Mutating a nanobody against a PqqD family protein

The binder covers a mixed surface of helices and acidic loops on the HPr-rel-A system PqqD family protein from Rhodoferax koreense. All structures and outcomes here are computed, so read every effect on binding as a prediction.

Target sequence: MSLWSRAGSGEHVYREWPDEDHAVVYDAASGSTHLVELLGMEVLQLLESSPRTPAEIAEVLAARFDEQDGPAIVEYIKTTLLQLQDAGLVVSKSL

Starting nanobody: EVQLVESGGGVVQPGGSLRLSCVASRIRVSVNSFAWYRQTPGNQRDWLATIFNSGSTYYADSVKGRFTVSRDNAKNTVYLQMNSLRPEDTALYYCRDRLLGYWGQGTLVTVSS

Modelled complex:
């Protein structure tokens, strides 16, 4: 079981466009700009308010999908969190 | 797994109209964003229109005023109404969910005299 939180303490600014399948995340503290998938942007926005487990993130996003896709939603979230971690946008700790 | 199935393509004369359907499975149309694209042989897929989960719609300049994206939440379906069709609108038309990025198989539209 892992608790995920955003990396750093600076403000993030998000931008998406109707004709693009990625979003841009600007980290005001570091001046860094990151290209993320739209699911990644939504996960980051949830983590802005509080640290969350993958199950807690999936619970918020479950309304997007059929009930019977619950386990698949968690796997999408875990994959997304690893990509965000590789980009330095989130960190995790074991509970 | 999310599935998108386009239909409604066919052969139509210039100036005609068609309505495309994109039936979604395992993803709820009412609370997600979707987009329409088209592709001609040898070219990249071109963005046409987006409907955001809020219901807000946006269009490429090439189709603005002629195409309308909409949804029917009860049928879990996204539509593309295409009016005043031109020969250059001939293409394979795809819908795409914006959250996970799944594509449909496409539906062929042919506009010819």

Numbering runs sequentially along each chain and follows no antibody scheme. At the outset, the nanobody's CDR1 loop lies against target Ala63 to Asp69, while CDR2 and the framework meet target Pro18. CDR3 reaches between these regions, touching target Leu38, Leu39 and Phe65. Each trial mutates the incumbent, the best binder so far, and is compared with it.

Trial 1. Problem: Is the binder improved by tyrosine in place of both Arg26 and Arg28, with aspartate in place of Val31, all in CDR1? Solution: It appears not; predicted binding worsens. Position 26 loses its packing on target Asp69, and position 28 its hydrogen bonds to the backbone of target Ala63 and Phe65. Asp31 still rests on target Arg64. Making CDR1 more negative beside an acidic loop may be the cost, though no mutation is isolated.

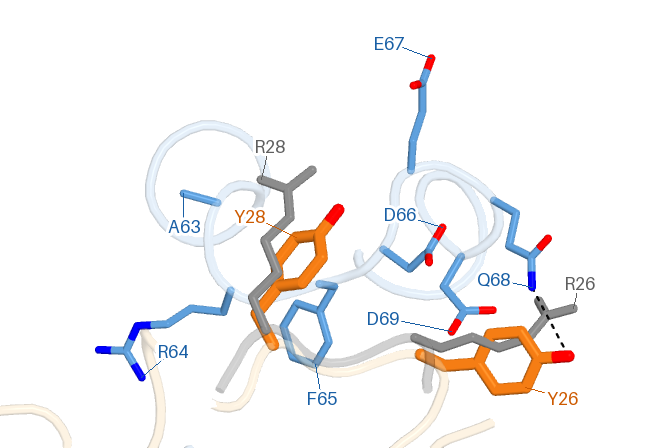
Tyrosines in place of Arg26 and Arg28 near target Ala63 to Asp69, with old side chains gray, new ones orange and target residues blue. Throughout, dashed lines are the polar contacts of just the one model drawn; the text follows the consensus of the predictions, so the two can differ.

Trial 2. Problem: Do tyrosine in place of Val31 (CDR1), asparagine in place of Phe52 (CDR2) and isoleucine in place of Arg98 (CDR3) undermine the incumbent? Solution: Yes, predicted binding falls sharply. No reliable pose emerges. Arg98 offers a salt bridge to target Glu16 and hydrogen bonds to the backbone of target Trp17, Pro18 and Glu20. Isoleucine's side chain can make neither, a plausible but unproven cause.

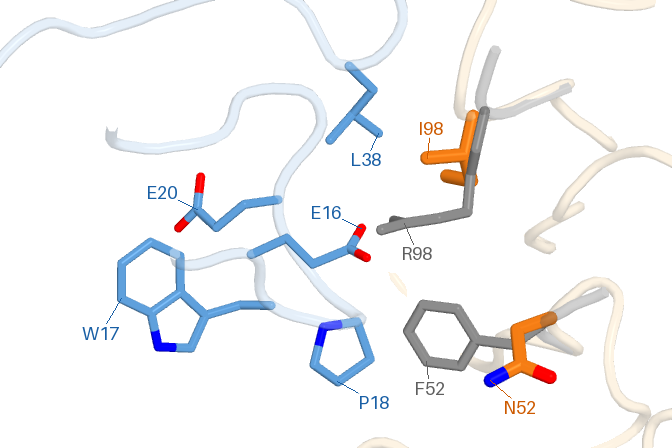
Isoleucine in place of Arg98 and asparagine in place of Phe52, laid onto the earlier pose near target Glu16, Trp17, Pro18 and Glu20.

Trial 3. Problem: Quick check on lysine in place of Arg98, phenylalanine in place of Leu99 and methionine in place of Leu100, all in CDR3: gain, loss or wash? Solution: A predicted gain. Lys98 gives up target Glu16 but still bonds to the backbone of target Trp17 and Glu20. Phe99 adds packing on target Leu38 and backbone bonds to Leu38 and Leu39, and Met100 gains target Leu39. Binder Arg96 switches its salt bridge from target Asp21 to Glu37. Together they seem to fit the hydrophobic patch better, and all three are carried forward.

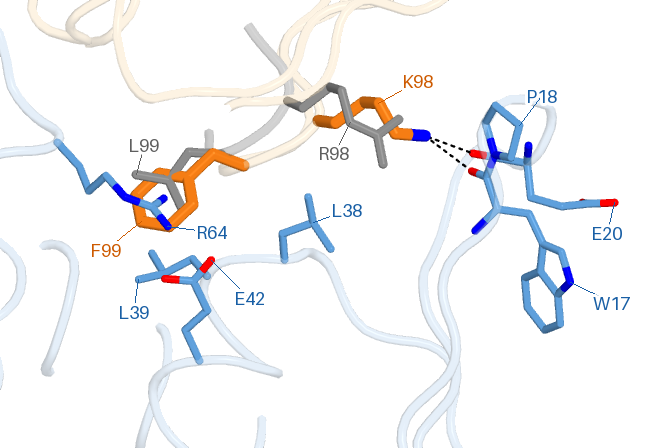
Phenylalanine in place of Leu99 and lysine in place of Arg98, near target Trp17, Glu20, Leu38 and Leu39.

Trial 4. Problem: Is the binder improved by isoleucine in place of Asn53 in CDR2? Solution: It appears not; modelled binding weakens. Both residues only graze target Arg64, and binder Lys98 loses its backbone bond to target Leu38. A nonpolar side chain probably has little to offer beside that charge.

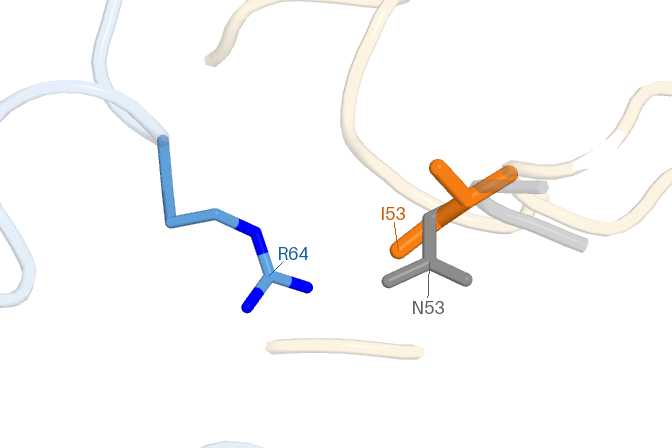
Isoleucine in place of Asn53, beside target Arg64.

Trial 5. Problem: Do lysine in place of Arg26 and alanine in place of Ser33 (CDR1), with glutamate in place of Asn53 (CDR2), undermine the incumbent? Solution: No, they are predicted to build on it. Glu53 forms a salt bridge with target Arg64, despite lying near the like charge of target Glu42. Position 26 keeps its bridge to target Glu67 but drops one to Asp69, and position 33 still just brushes target Leu38. The new charge pair may help, though the credit cannot be divided. All three are kept.

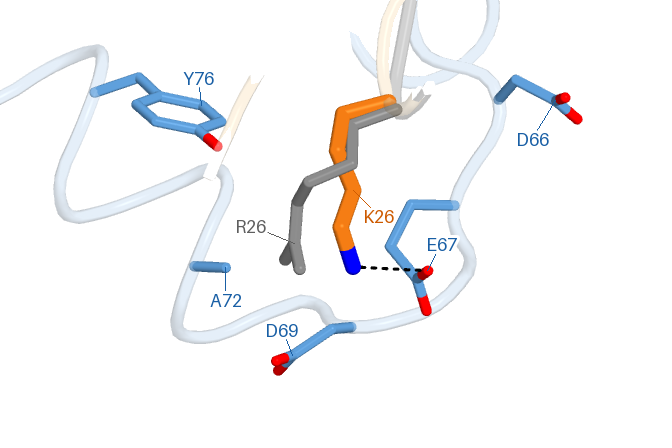
Lysine in place of Arg26, near target Asp66, Glu67 and Asp69.

Trial 6. Problem: Valine in place of Gly101 in CDR3: gain, loss or wash? Solution: A large predicted loss. Valine packs on target Glu37, which glycine hardly reaches. Binder Arg96 trades its bridge with that glutamate for target Asp21, and binder Lys98 loses bonds to target Trp17 and Leu38. The added bulk seems to unsettle the loop.

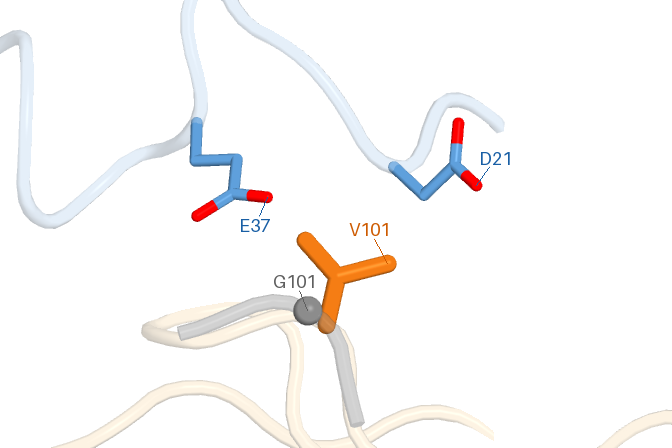
Valine in place of Gly101, near target Asp21 and Glu37.

Trial 7. Problem: Is the binder improved by arginine in place of Asn32 (CDR1), proline in place of Glu53 (CDR2) and valine in place of Phe99 (CDR3)? Solution: It appears not; predicted binding is far worse. The variant has no dependable pose. All three original residues engage target Arg64, through hydrogen bonds, a salt bridge and packing respectively. Disturbing them together, while bringing in a positive charge, may be too much.

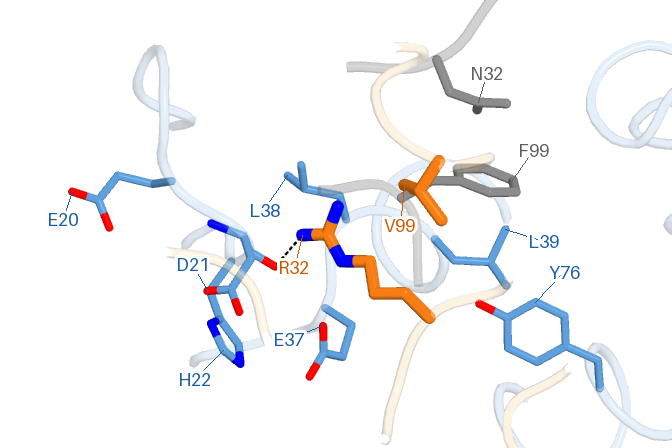
Valine in place of Phe99 and arginine in place of Asn32, with target Glu37, Leu38 and Leu39 among the residues drawn.

Trial 8. Problem: Do alanine in place of Lys26 and serine in place of Arg28 (CDR1), with serine in place of Thr50 (CDR2), undermine the incumbent? Solution: Yes, severely, by prediction. Bonds between the two backbones survive, but the salt bridges to target Glu67 and Asp66 vanish, as do position 28's bonds to target Ala63 and Phe65. Ser50 still bonds to target Pro18 without packing on it. These shorter side chains apparently lack the necessary reach and charge.

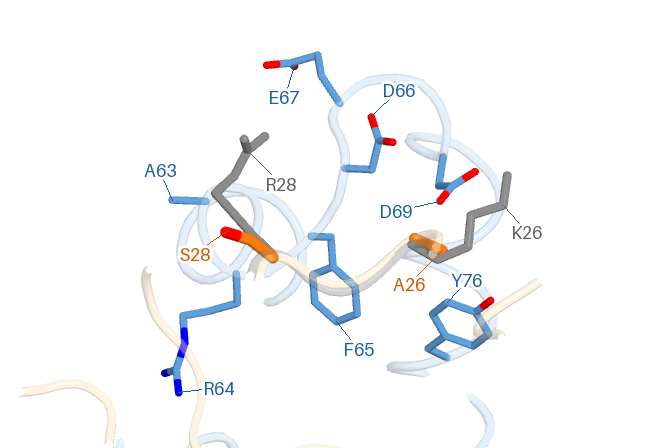
Serine in place of Arg28 and alanine in place of Lys26, near target Ala63 to Glu67.

Trial 9. Problem: Tyrosine in place of Arg28 (CDR1), glutamate in place of Thr50 (CDR2) and valine in place of Lys98 (CDR3): gain, loss or wash? Solution: A heavy computed loss. The pose is too uncertain to read. The mutations remove two positive hydrogen-bond donors and put an acid where threonine meets target Pro18, any of which could suit these acidic loops poorly.

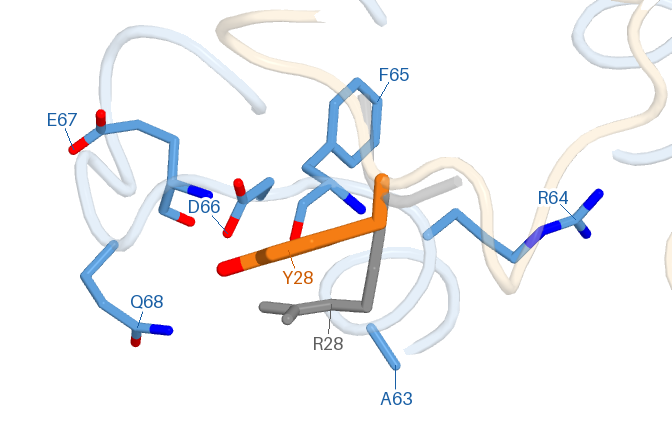
Tyrosine in place of Arg28, laid onto the earlier pose near target Ala63 to Asp66.

Trial 10. Problem: Is the binder improved by tyrosine in place of Lys26 and leucine in place of Val31 (CDR1), with tyrosine in place of Phe99 (CDR3)? Solution: It appears not; expected binding drops steeply. Tyr99 gains hydrogen bonds to target Glu42 and Arg64 but stops packing on target Phe65. Leu31 adds contact with target Ala63. Binder positions 26 and 28 both lose their salt bridges, and the new contacts apparently fail to compensate.

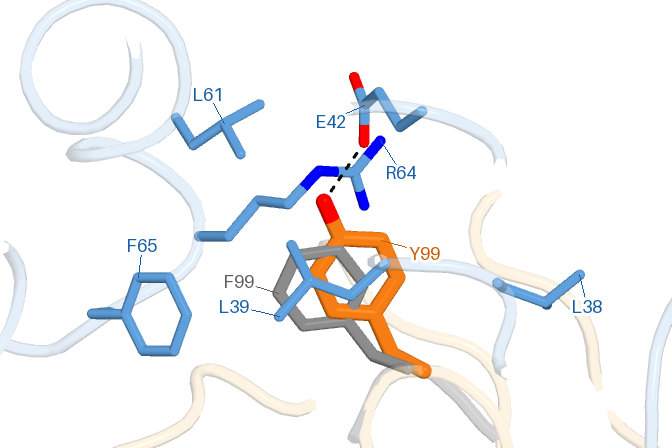
Tyrosine in place of Phe99, among target Leu38, Leu39, Glu42, Arg64 and Phe65.

Trial 11. Problem: Do aspartate in place of Asn32 (CDR1), proline in place of Phe52 (CDR2) and histidine in place of Arg96 (CDR3) undermine the incumbent? Solution: Yes, predicted binding suffers greatly. Position 32 lets go of target Arg64, despite its newly opposite charge, and position 52 leaves target Pro18. His96, shorter and mostly neutral, still packs on target Asp21 but loses the hydrogen bond there and the bridge to target Glu37. Which loss matters most is unclear.

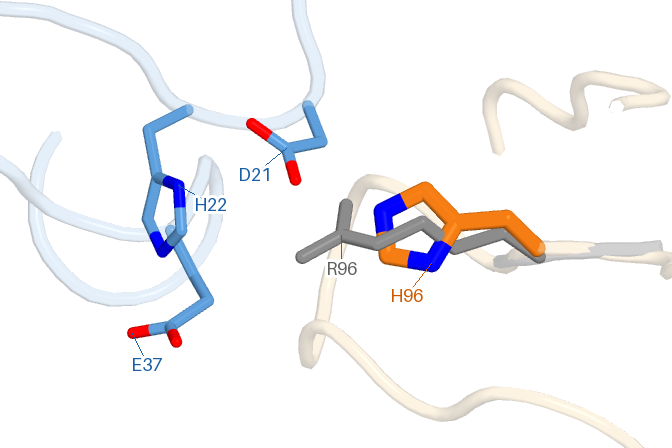
Histidine in place of Arg96, near target Asp21, His22 and Glu37.

Trial 12. Problem: Asparagine in place of Val31 and glycine in place of Ala33 (CDR1), with tryptophan in place of Tyr58 (CDR2): gain, loss or wash? Solution: A predicted loss. Asn31 adds a bond to the backbone of target Ala63, and Trp58 packs on target Pro18 as tyrosine does. Gly33 loses a faint touch on target Leu38, and binder Lys98 its backbone bond there. These small shifts offer no clear explanation.

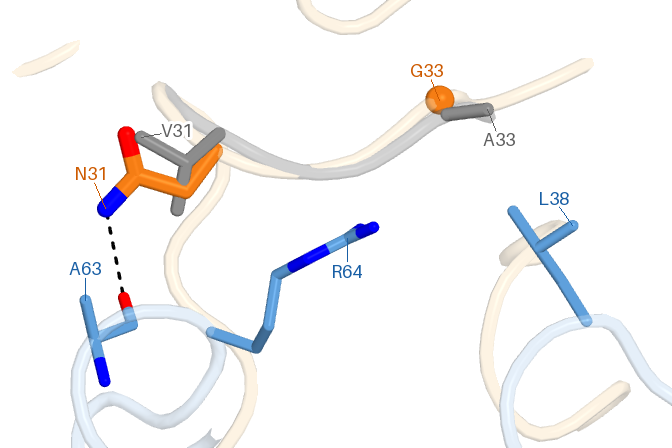
Asparagine in place of Val31 and glycine in place of Ala33, near target Leu38, Ala63 and Arg64.

Trial 13. Problem: Is the binder improved by glutamate in place of Lys26 and phenylalanine in place of Asn32 (CDR1), with leucine in place of Phe52 (CDR2)? Solution: It appears not; modelled binding is much weaker. No trustworthy pose is found. Glu26 would face its own charge at target Glu67, and phenylalanine cannot reproduce asparagine's side-chain bonding to target Arg64. Both are plausible contributors.

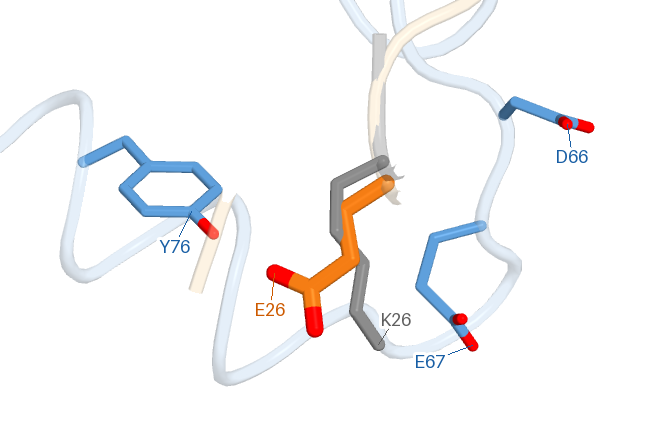
Glutamate in place of Lys26, laid onto the earlier pose near target Asp66 and Glu67.

Trial 14. Problem: Does tyrosine in place of Arg28 in CDR1, on its own, undermine the incumbent? Solution: Yes, the predicted damage is large. Tyrosine still packs on target Phe65 and Asp66, and hydrogen-bonds to the latter. It loses the salt bridge to Asp66 and the bonds to the backbone of target Ala63 and Phe65. Arginine's charge and multiple donors therefore seem to matter more than packing here.

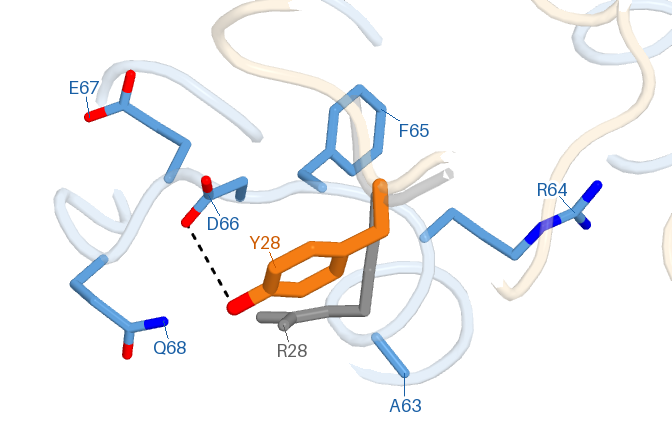
Tyrosine in place of Arg28, beside target Ala63, Phe65 and Asp66.

Trial 15. Problem: Asparagine in place of Phe52 in CDR2, on its own: gain, loss or wash? Solution: A computed gain. The ring's packing on target Pro18 disappears, and asparagine makes no lasting contact. Binder Lys98, however, gains a bond to that proline's backbone, perhaps because it has more room. The mutation is kept, and its success suggests that the trouble in trial 2 lay with the accompanying changes or their combination.

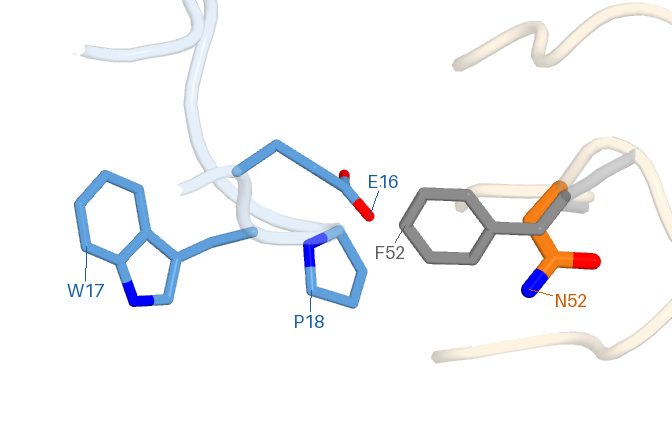
Asparagine in place of Phe52, near target Glu16, Trp17 and Pro18.

Trial 16. Problem: Is the binder improved by tyrosine in place of Lys26 and proline in place of Arg28 (CDR1), with leucine in place of Gly101 (CDR3)? Solution: It appears not; predicted binding falls a long way. The variant finds no convincing pose. It removes the charges that pair with target Glu67 and Asp66 and again adds bulk near target Glu37, echoing earlier losses.

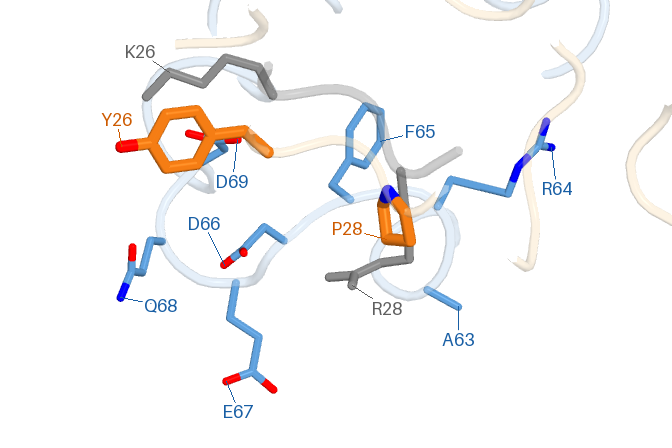
Proline in place of Arg28 and tyrosine in place of Lys26, near target Ala63 to Asp69.

Trial 17. Problem: Does valine in place of Ile27 in CDR1 undermine the incumbent? Solution: No, it is predicted to keep pace. Either residue only skims target Arg64, Phe65 and Asp66, so one carbon fewer probably matters little. Binder Asn76 gains a bond to target Asp66, while binder Arg96 stops packing on target Asp21. The incumbent retains isoleucine.

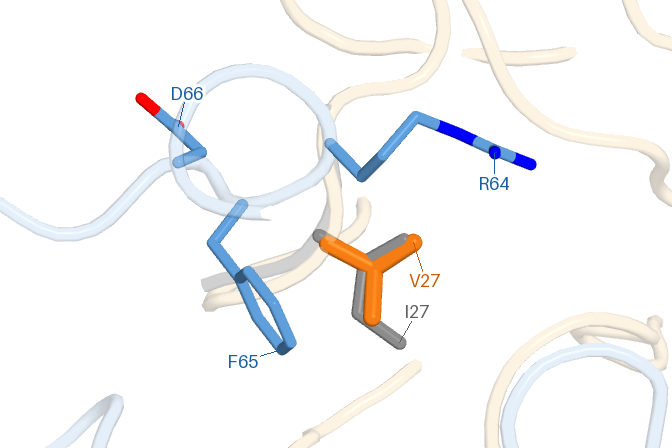
Valine in place of Ile27, near target Arg64, Phe65 and Asp66.

Trial 18. Problem: Methionine in place of Phe99 in CDR3: gain, loss or wash? Solution: A predicted loss. Methionine keeps contact with target Leu39, Arg64 and Phe65 but not Leu38, although binder Lys98 now packs there. A broad, rigid ring probably fills this site better than a flexible chain.

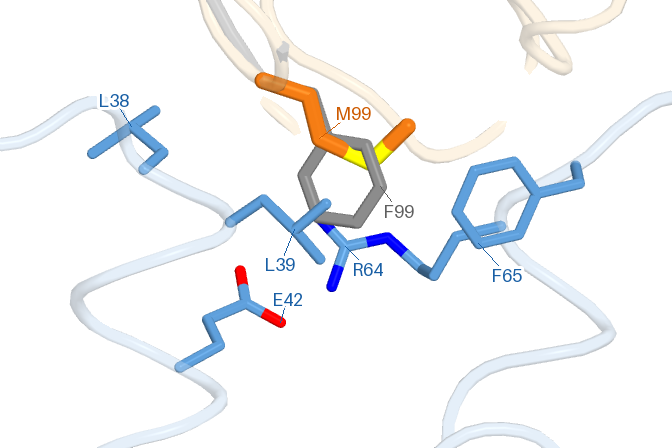
Methionine in place of Phe99, among target Leu38, Leu39, Arg64 and Phe65.

The best design overall comes from trial 15. It carries Lys26, Ala33, Asn52, Glu53, Lys98, Phe99 and Met100, has a confidently modelled interface, and is predicted to bind far better than the starting nanobody.

Final nanobody: EVQLVESGGGVVQPGGSLRLSCVASKIRVSVNAFAWYRQTPGNQRDWLATINESGSTYYADSVKGRFTVSRDNAKNTVYLQMNSLRPEDTALYYCRDKFMGYWGQGTLVTVSS

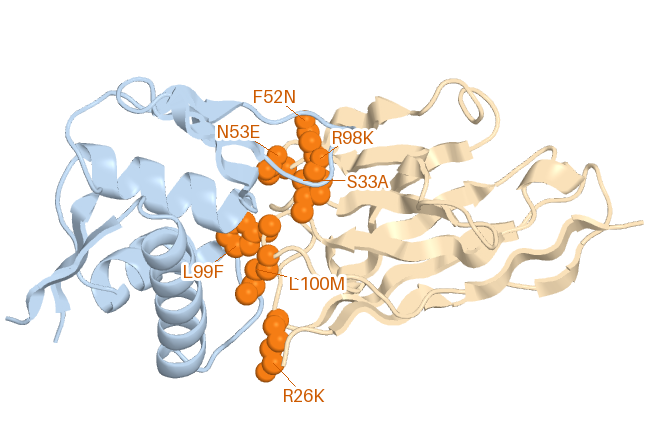
The final complex, with the target pale blue, the binder pale orange and the side chains that differ from the start as orange spheres.

The predictions favor a hydrophobic center flanked by positive charges. Binder Phe99 covers target Leu38, Leu39, Arg64 and Phe65, with binder Met100 on target Leu39 and Tyr76. On one side, binder Arg28 and Lys26 pair with target Asp66 and Glu67. On the other, binder Arg96 meets target Asp21 and Glu37, and binder Lys98 bonds to the backbone of target Trp17, Pro18 and Glu20. Target Arg64 appears to suit hydrogen bonds from binder Asn32 and an acid at binder position 53. Binder Trp47, Thr50 and Tyr58 pack on target Pro18, while position 52 does better with a small polar residue than with phenylalanine.

Single mutations give the firmest support for keeping Arg28, Phe99 and Gly101 and for choosing Asn52; the other preferences rest mainly on grouped mutations or modelled contacts. The predictions argue against stripping positive charge from beside the acidic loops, adding bulk at binder position 101 or placing isoleucine at position 53, and they show that a new contact alone is no promise of a better design.